The target is the sensory rhodopsin transducer from Hoyosella, possibly a single domain of it.

Target sequence: MTNSPIGHRRWAFTAGNIPARGSGPEPEFTSRDELCILNAGSADACAAVTVYFADRDPVGVYRIMVPAARVRHVRINDLIEPEAVPLTVPYAMVVTCGAPIVVQVRRLDTRQSALALTVDSGMPG

Starting binder sequence: SGYFEGRNQVLRKEGDGWVVKVRIERDVFRRSIPRPEDVLAFVSEVVEEFARENPEDPEYAAGVARSRRASAREIIRAALEAERRAAAQ

All structures and effects described here come from computation, and none has been measured in an experiment.

Round 1 changes Q to M at position 9, in the binder's second strand, and the predicted effect is positive. Both side chains only graze the target's I80, while the binder's K21 stops packing against the target's E81. A nonpolar methionine may suit the edge of an isoleucine better than an amide does, but the contacts do not really explain the gain. M9 is carried forward.

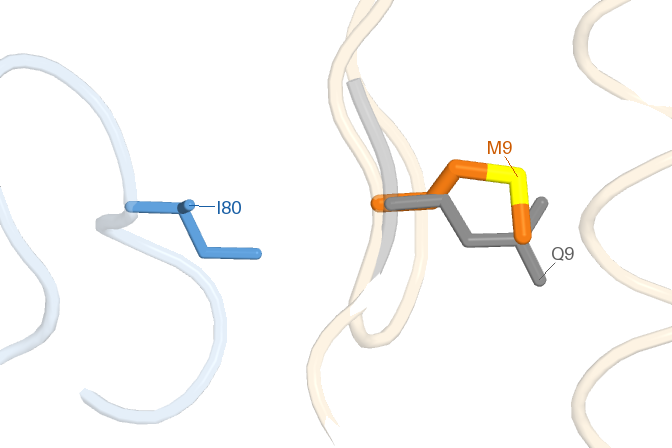
Q to M at position 9 beside the target's I80, with the old side chain gray, the new one orange and the target's residues blue. Each close-up shows one of several predicted models, with close polar atoms joined by dashes; the description keeps to bonds found in a majority of the models.

Round 2 substitutes R to Y at loop position 7, with a neutral predicted effect. The arginine packs against the target's P27 and R75, which puts like charges close together. Tyrosine keeps that packing, extends it to the target's E26, and hydrogen bonds to E26, T30 and R75. These added contacts bring no clear advantage, so R7 stays.

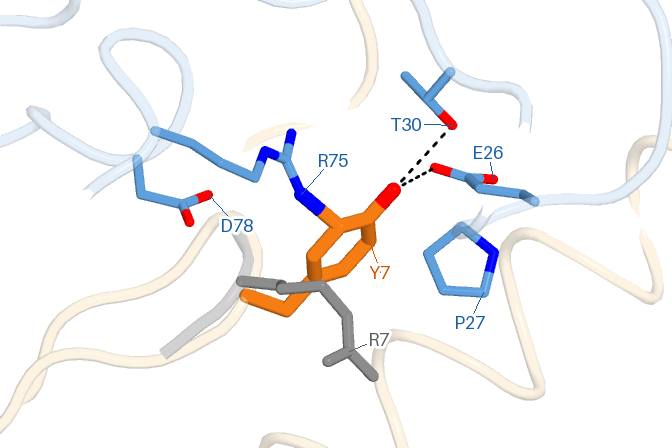
R to Y at position 7, with the target's E26, P27, T30, R75 and D78.

Round 3 combines N to L at position 8, R to W at position 23 and Y to W at position 60. The predicted effect is strongly negative, and the binder can no longer be placed reliably on the target. In the best design so far, N8 makes a backbone hydrogen bond to the target's D78, and Y60 rests against the target's R21. R23, on the binder's third strand, hydrogen bonds to the backbone of the target's N77 and V85 and packs against I80 and A84. Tryptophan is unlikely to reproduce that arrangement, but the loss cannot be assigned to any one substitution.

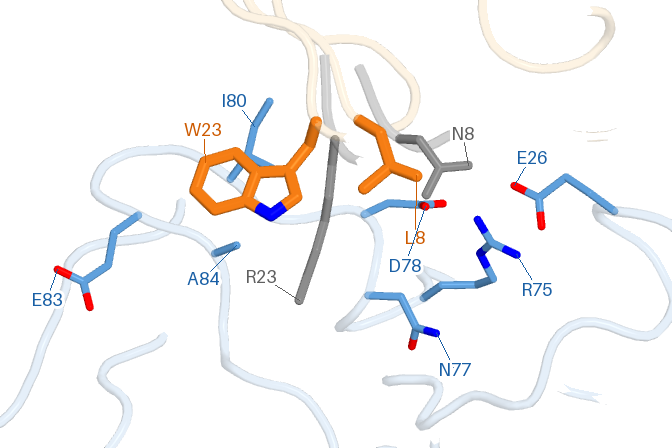
R to W at position 23 and N to L at position 8, with target residues including N77, D78, I80 and A84.

In round 4, S to E at position 67 in the binder's second helix leaves the prediction essentially unchanged. Serine just brushes the target's E26. The longer glutamate packs against E26 and the neighbouring P27, but brings its negative charge close to that of E26. The extra packing and the repulsion may cancel, and S67 is retained.

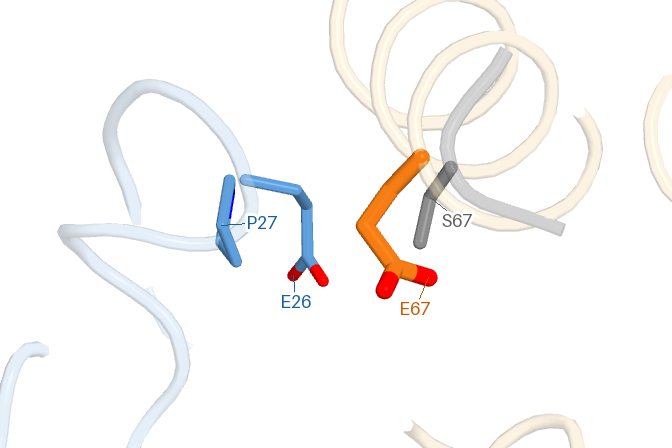
S to E at position 67, next to the target's E26 and P27.

Round 5 tries K to I at position 21, on the third strand, and the predicted effect is neutral. Lysine packs against the target's I80 and forms a salt bridge with E81. Isoleucine gives up the salt bridge and packs against both residues, while the binder's R12 also comes to lie against E81. Nonpolar contact seems able to stand in for the charge pair here. The design keeps K21.

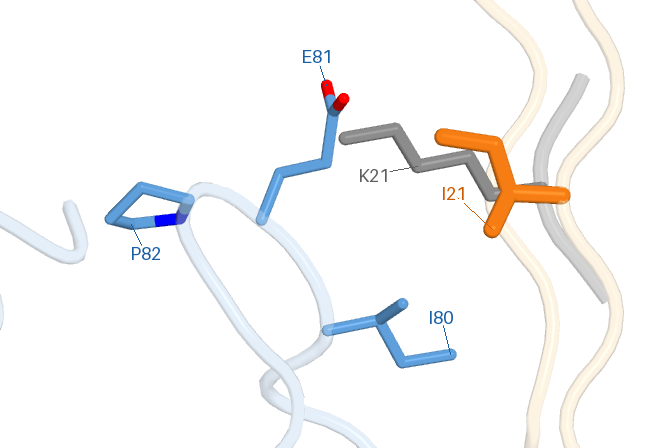
K to I at position 21, with the target's I80, E81 and P82.

Round 6 makes the substitutions K to Q at position 21, R to E at position 23 and R to K at position 26. Their predicted effect is strongly negative, with no dependable binding pose. The binder loses the charge that pairs K21 with the target's E81, and the loop arginine that hydrogen bonds to the target's L87 backbone and T88. Glutamate at position 23 also cannot donate the hydrogen bonds that R23 gives to the target's backbone. This is a plausible cause, although the round does not isolate it.

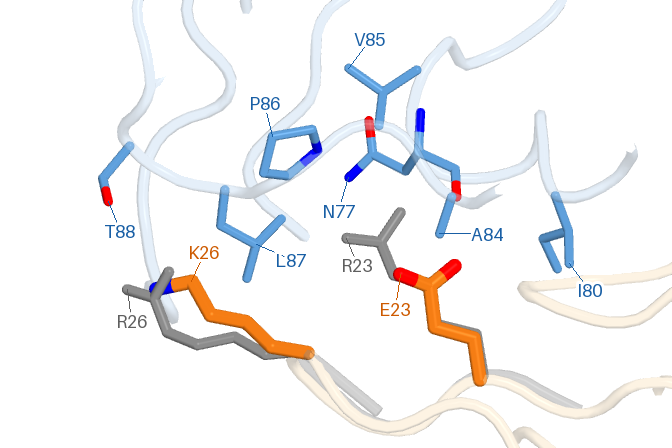
R to E at position 23 and R to K at position 26, laid onto the earlier design's pose near the target's N77, V85, L87 and T88.

Round 7 changes only R to K at position 23, and the predicted effect is strongly negative. Lysine preserves the charge, the packing against the target's I80 and A84, and the hydrogen bond to the N77 backbone, but loses the bond to the V85 backbone. A new hydrogen bond from the binder's N8 to the target's N77 backbone does not make up for it. Positive charge alone appears insufficient: arginine's broad guanidinium group can bridge separate backbone carbonyls in a way that lysine's compact tip does not here.

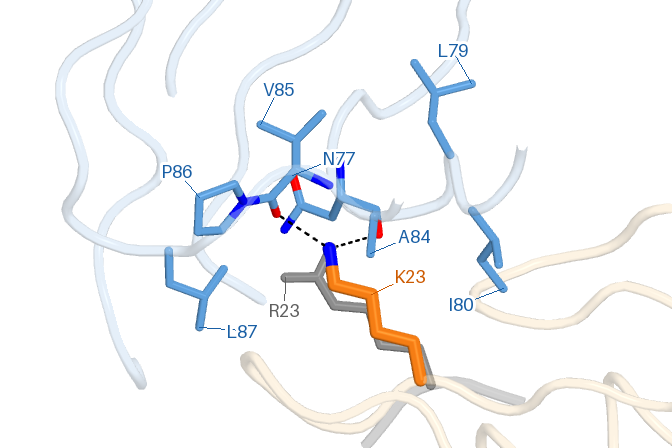
R to K at position 23, among target residues including N77, I80, A84 and V85.

Round 8 brings together R to K at position 7, R to M at position 23 and Y to K at position 60, for a negative predicted effect. K7 loses the packing on the target's P27 and R75 and only skims D78. M23 packs against the target's D78, I80 and A84 without arginine's backbone hydrogen bonds, and K60 has no lasting contact to replace the tyrosine's packing on the target's R21. The binder shifts, its first strand picking up the target's R63 and M65 while its E25 loses a salt bridge to the target's R21. With so much rearranged, the individual contributions cannot be separated.

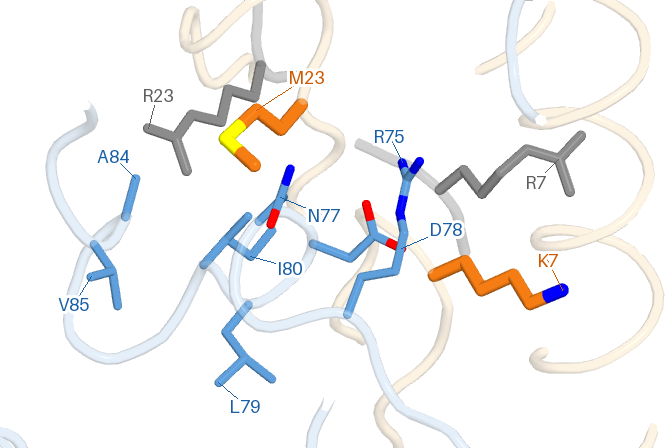
R to M at position 23 and R to K at position 7, with target residues including R75, N77, D78, I80 and A84.

For round 9, V to Y at position 28 in the fourth strand, the predicted effect is strongly negative. Valine packs against the target's I80, whereas the tyrosine variant yields no trustworthy pose. The likely explanation is size: a small branched side chain fits against I80, and a large aromatic ring may crowd the surfaces apart.

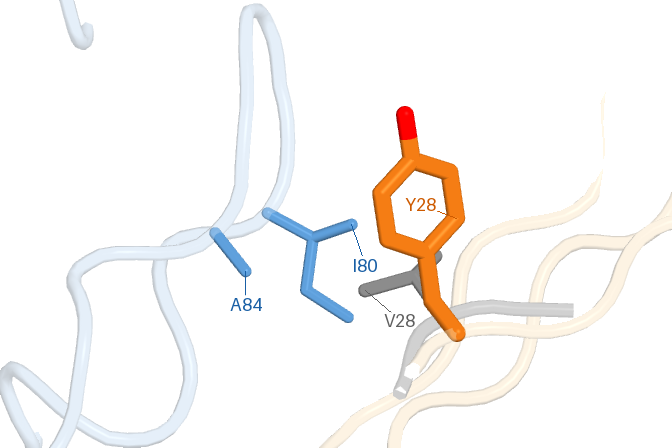
V to Y at position 28, near the target's I80 and A84.

Round 10 substitutes R to G at position 7, and the predicted effect is negative. Glycine makes a backbone hydrogen bond to the target's D78 but has no side chain to pack against P27 and R75. Since tyrosine is tolerated here, the position seems to need a side chain that covers this patch more than it needs a charge. Glycine may also loosen the loop.

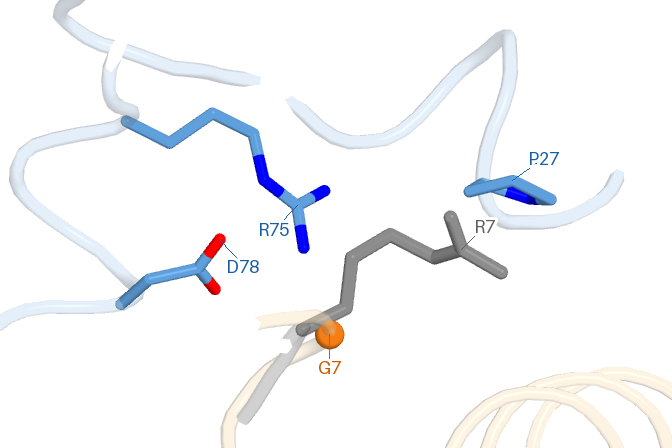
R to G at position 7, with the target's P27, R75 and D78.

Round 11 combines K to R at position 21, E to A at position 25 and D to G at position 57. The effect is predicted to be negative. The new arginine keeps the packing on the target's I80 and the salt bridge with E81. Alanine at loop position 25 loses the salt bridge to the target's R21 and only grazes L87, although the binder's E56 now pairs with that arginine. Neither residue at position 57 contacts the target consistently. The lost charge pair or a more flexible loop could contribute, but neither is tested alone.

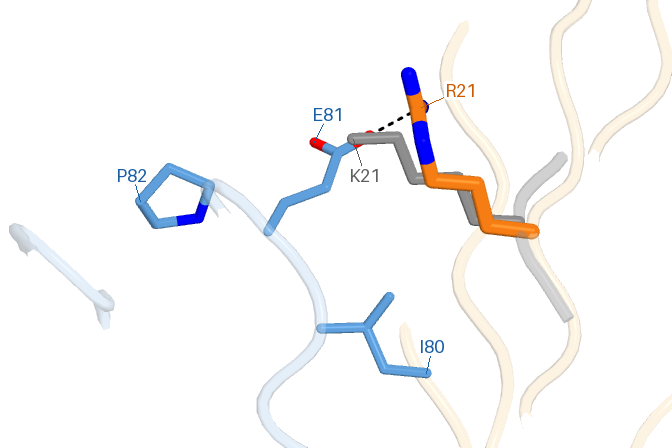
K to R at position 21, beside the target's I80, E81 and P82.

In round 12, R to S at loop position 35 has no appreciable predicted effect. Neither side chain keeps up any contact with the target, which fits the indifference to size and charge. The design keeps R35.

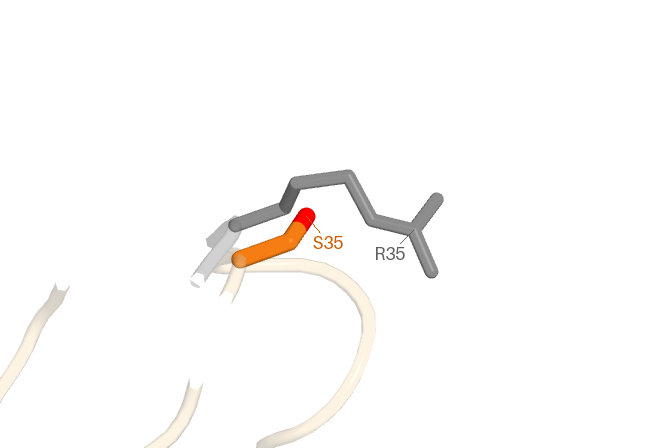
R to S at position 35, with no target residue close enough to be drawn.

Round 13 tries R to Y at position 23, with a strongly negative predicted effect. No reliable pose remains. A rigid ring with a single hydroxyl probably cannot follow arginine's path past the target's I80 and A84 to the backbone of both N77 and V85.

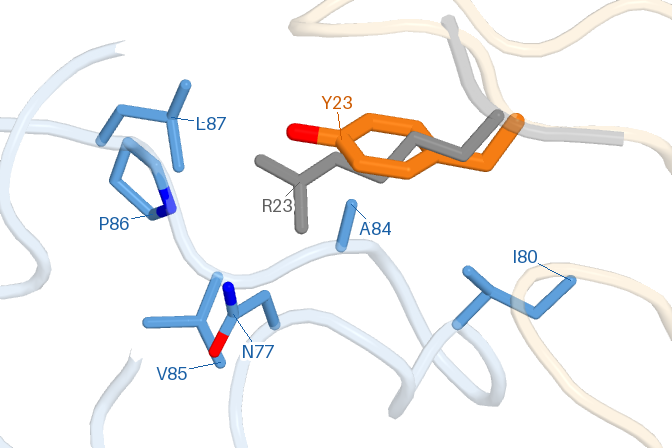
R to Y at position 23, with target residues including N77, I80, A84 and V85.

Round 14 changes E to M at position 25, and the predicted effect is neutral. Glutamate's salt bridge with the target's R21 gives way to light contact with R21 and L87. That salt bridge thus appears dispensable, at least with a long side chain in its place, so its loss alone may not explain round 11. E25 stays.

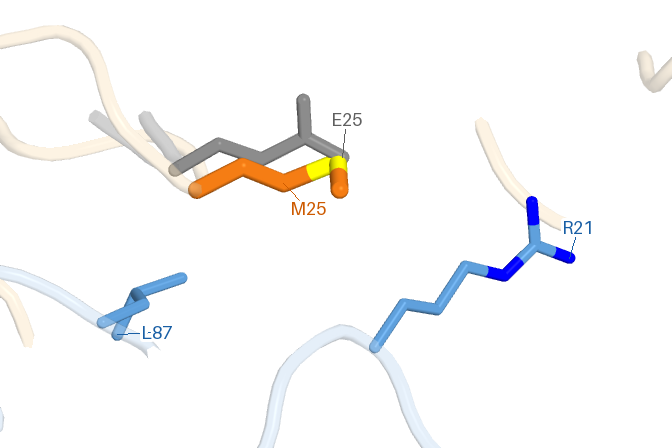
E to M at position 25, near the target's R21 and L87.

With R to H at position 23 in round 15, the predicted effect is strongly negative. The binder again has no well-defined placement. Histidine can donate hydrogen bonds, but it is shorter than arginine and mostly uncharged, and probably cannot span the backbone of the target's N77 and V85.

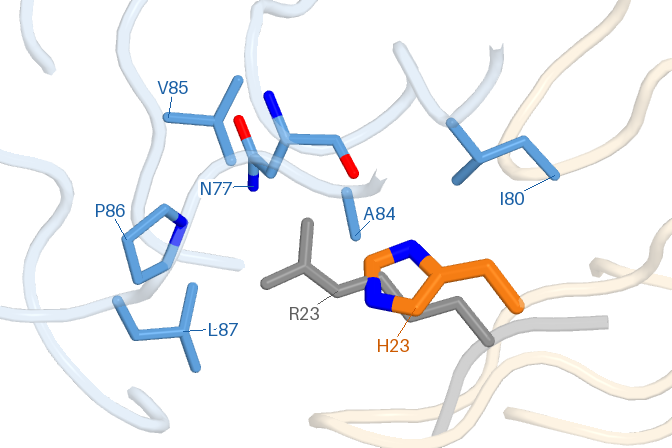
R to H at position 23, with target residues including N77, I80, A84 and V85.

Round 16 substitutes R to N at loop position 26, and the predicted effect is positive. Asparagine gives up arginine's hydrogen bond to the target's T88, keeps the packing on L87 and the bond to its backbone, and adds packing against P86. Elsewhere, the binder's K21 regains packing on the target's E81 as its Y3 loses it. A short polar side chain may fit this stretch of target loop more snugly, with less flexibility to give up on binding. N26 joins M9 in the best design so far.

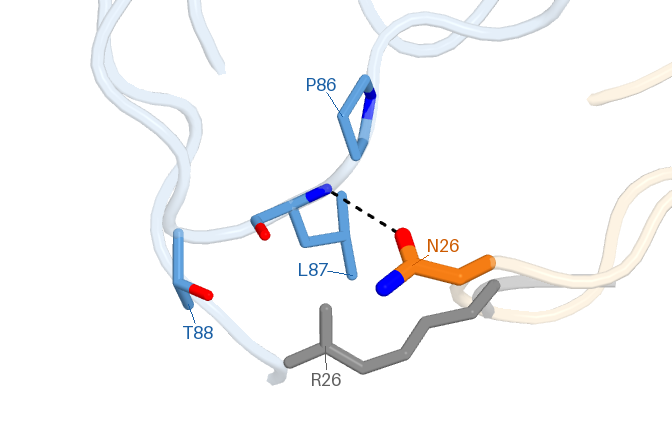
R to N at position 26, alongside the target's P86, L87 and T88.

Round 17, A to E at position 78 in the second helix, makes little predicted difference. Neither residue has a sustained contact with the target, so the added charge has no evident partner there. The substitution is not kept.

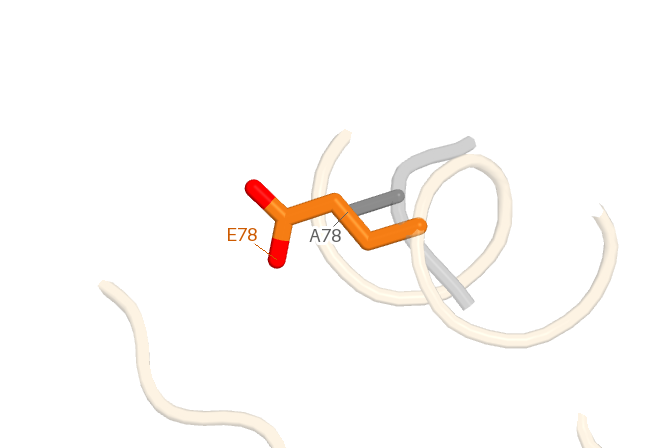
A to E at position 78, with no target residue near enough to be shown.

Round 18 combines F to H at position 4 in the first strand with S to N at position 71 and L to E at position 80 in the second helix. The predicted effect is positive. None of these positions contacts the target steadily, before or after. Elsewhere, the binder's Y3 gains a hydrogen bond to the target's E81, and N8 trades its backbone hydrogen bond to the target's D78 for side-chain bonding and packing. The binder's E5 loses its salt bridge with the target's R72, and R7 stops packing on the target's R75. The benefit is presumably indirect and cannot be credited to one substitution. All three are kept.

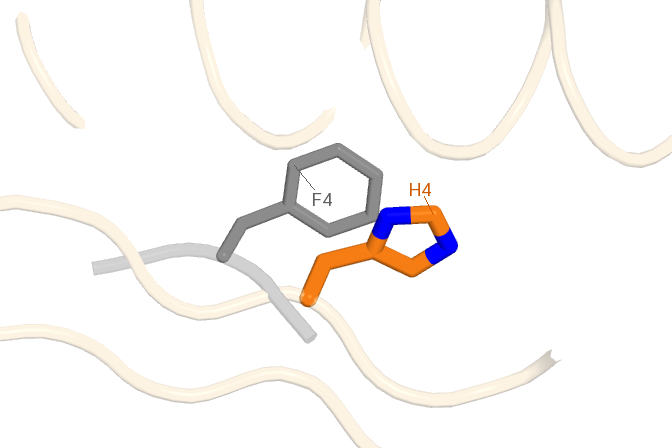
F to H at position 4, with no target residue within drawing range.

The round 18 design is the best overall. It differs from the start by H4, M9, N26, N71 and E80, and is predicted to be far better, with a confidently modelled interface.

Final binder sequence: SGYHEGRNMVLRKEGDGWVVKVRIENDVFRRSIPRPEDVLAFVSEVVEEFARENPEDPEYAAGVARSRRANAREIIRAAEEAERRAAAQ

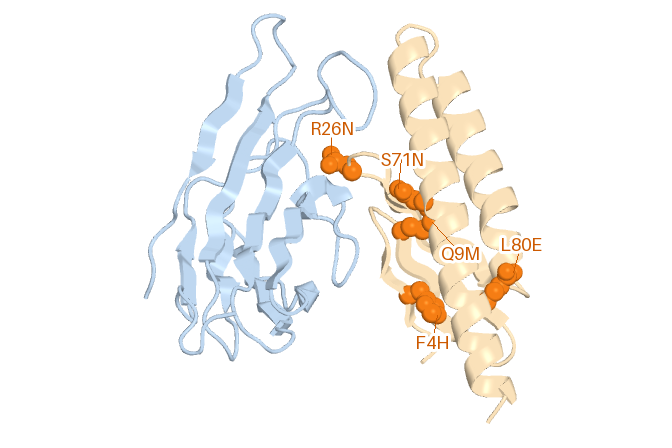
The whole final complex, with the target pale blue, the binder pale orange and the side chains that differ from the start as orange spheres.

The predictions favor, above all, arginine at binder position 23. In the final model it hydrogen bonds to the backbone of the target's I76, N77, L79 and V85, and packs against N77, D78, I80 and A84. Every variant that replaces it fares worse, even with lysine.

Around it, the target's I80 is met by the binder's V10 and the nonpolar part of K21, and position 28 is better as valine than as tyrosine. The target's E81 pairs with the binder's R12 and K21 and hydrogen bonds to Y3, though isoleucine serves about as well at position 21. The target's D78 is held by the binder's R7 and N8, and position 7 appears to need a substantial side chain, arginine or tyrosine. Against the target's P86 and L87, the predictions prefer a short polar asparagine to arginine at binder position 26.

The target's R21 is surrounded by the binder's acidic E25 and D57, polar N54 and aromatic Y60, with methionine tolerated at position 25. The binder's R68 pairs with the target's E26, while an added acid at position 67 gains nothing. The changes the predictions most clearly argue against are replacing R23, putting a bulky ring at position 28 and removing the side chain at position 7.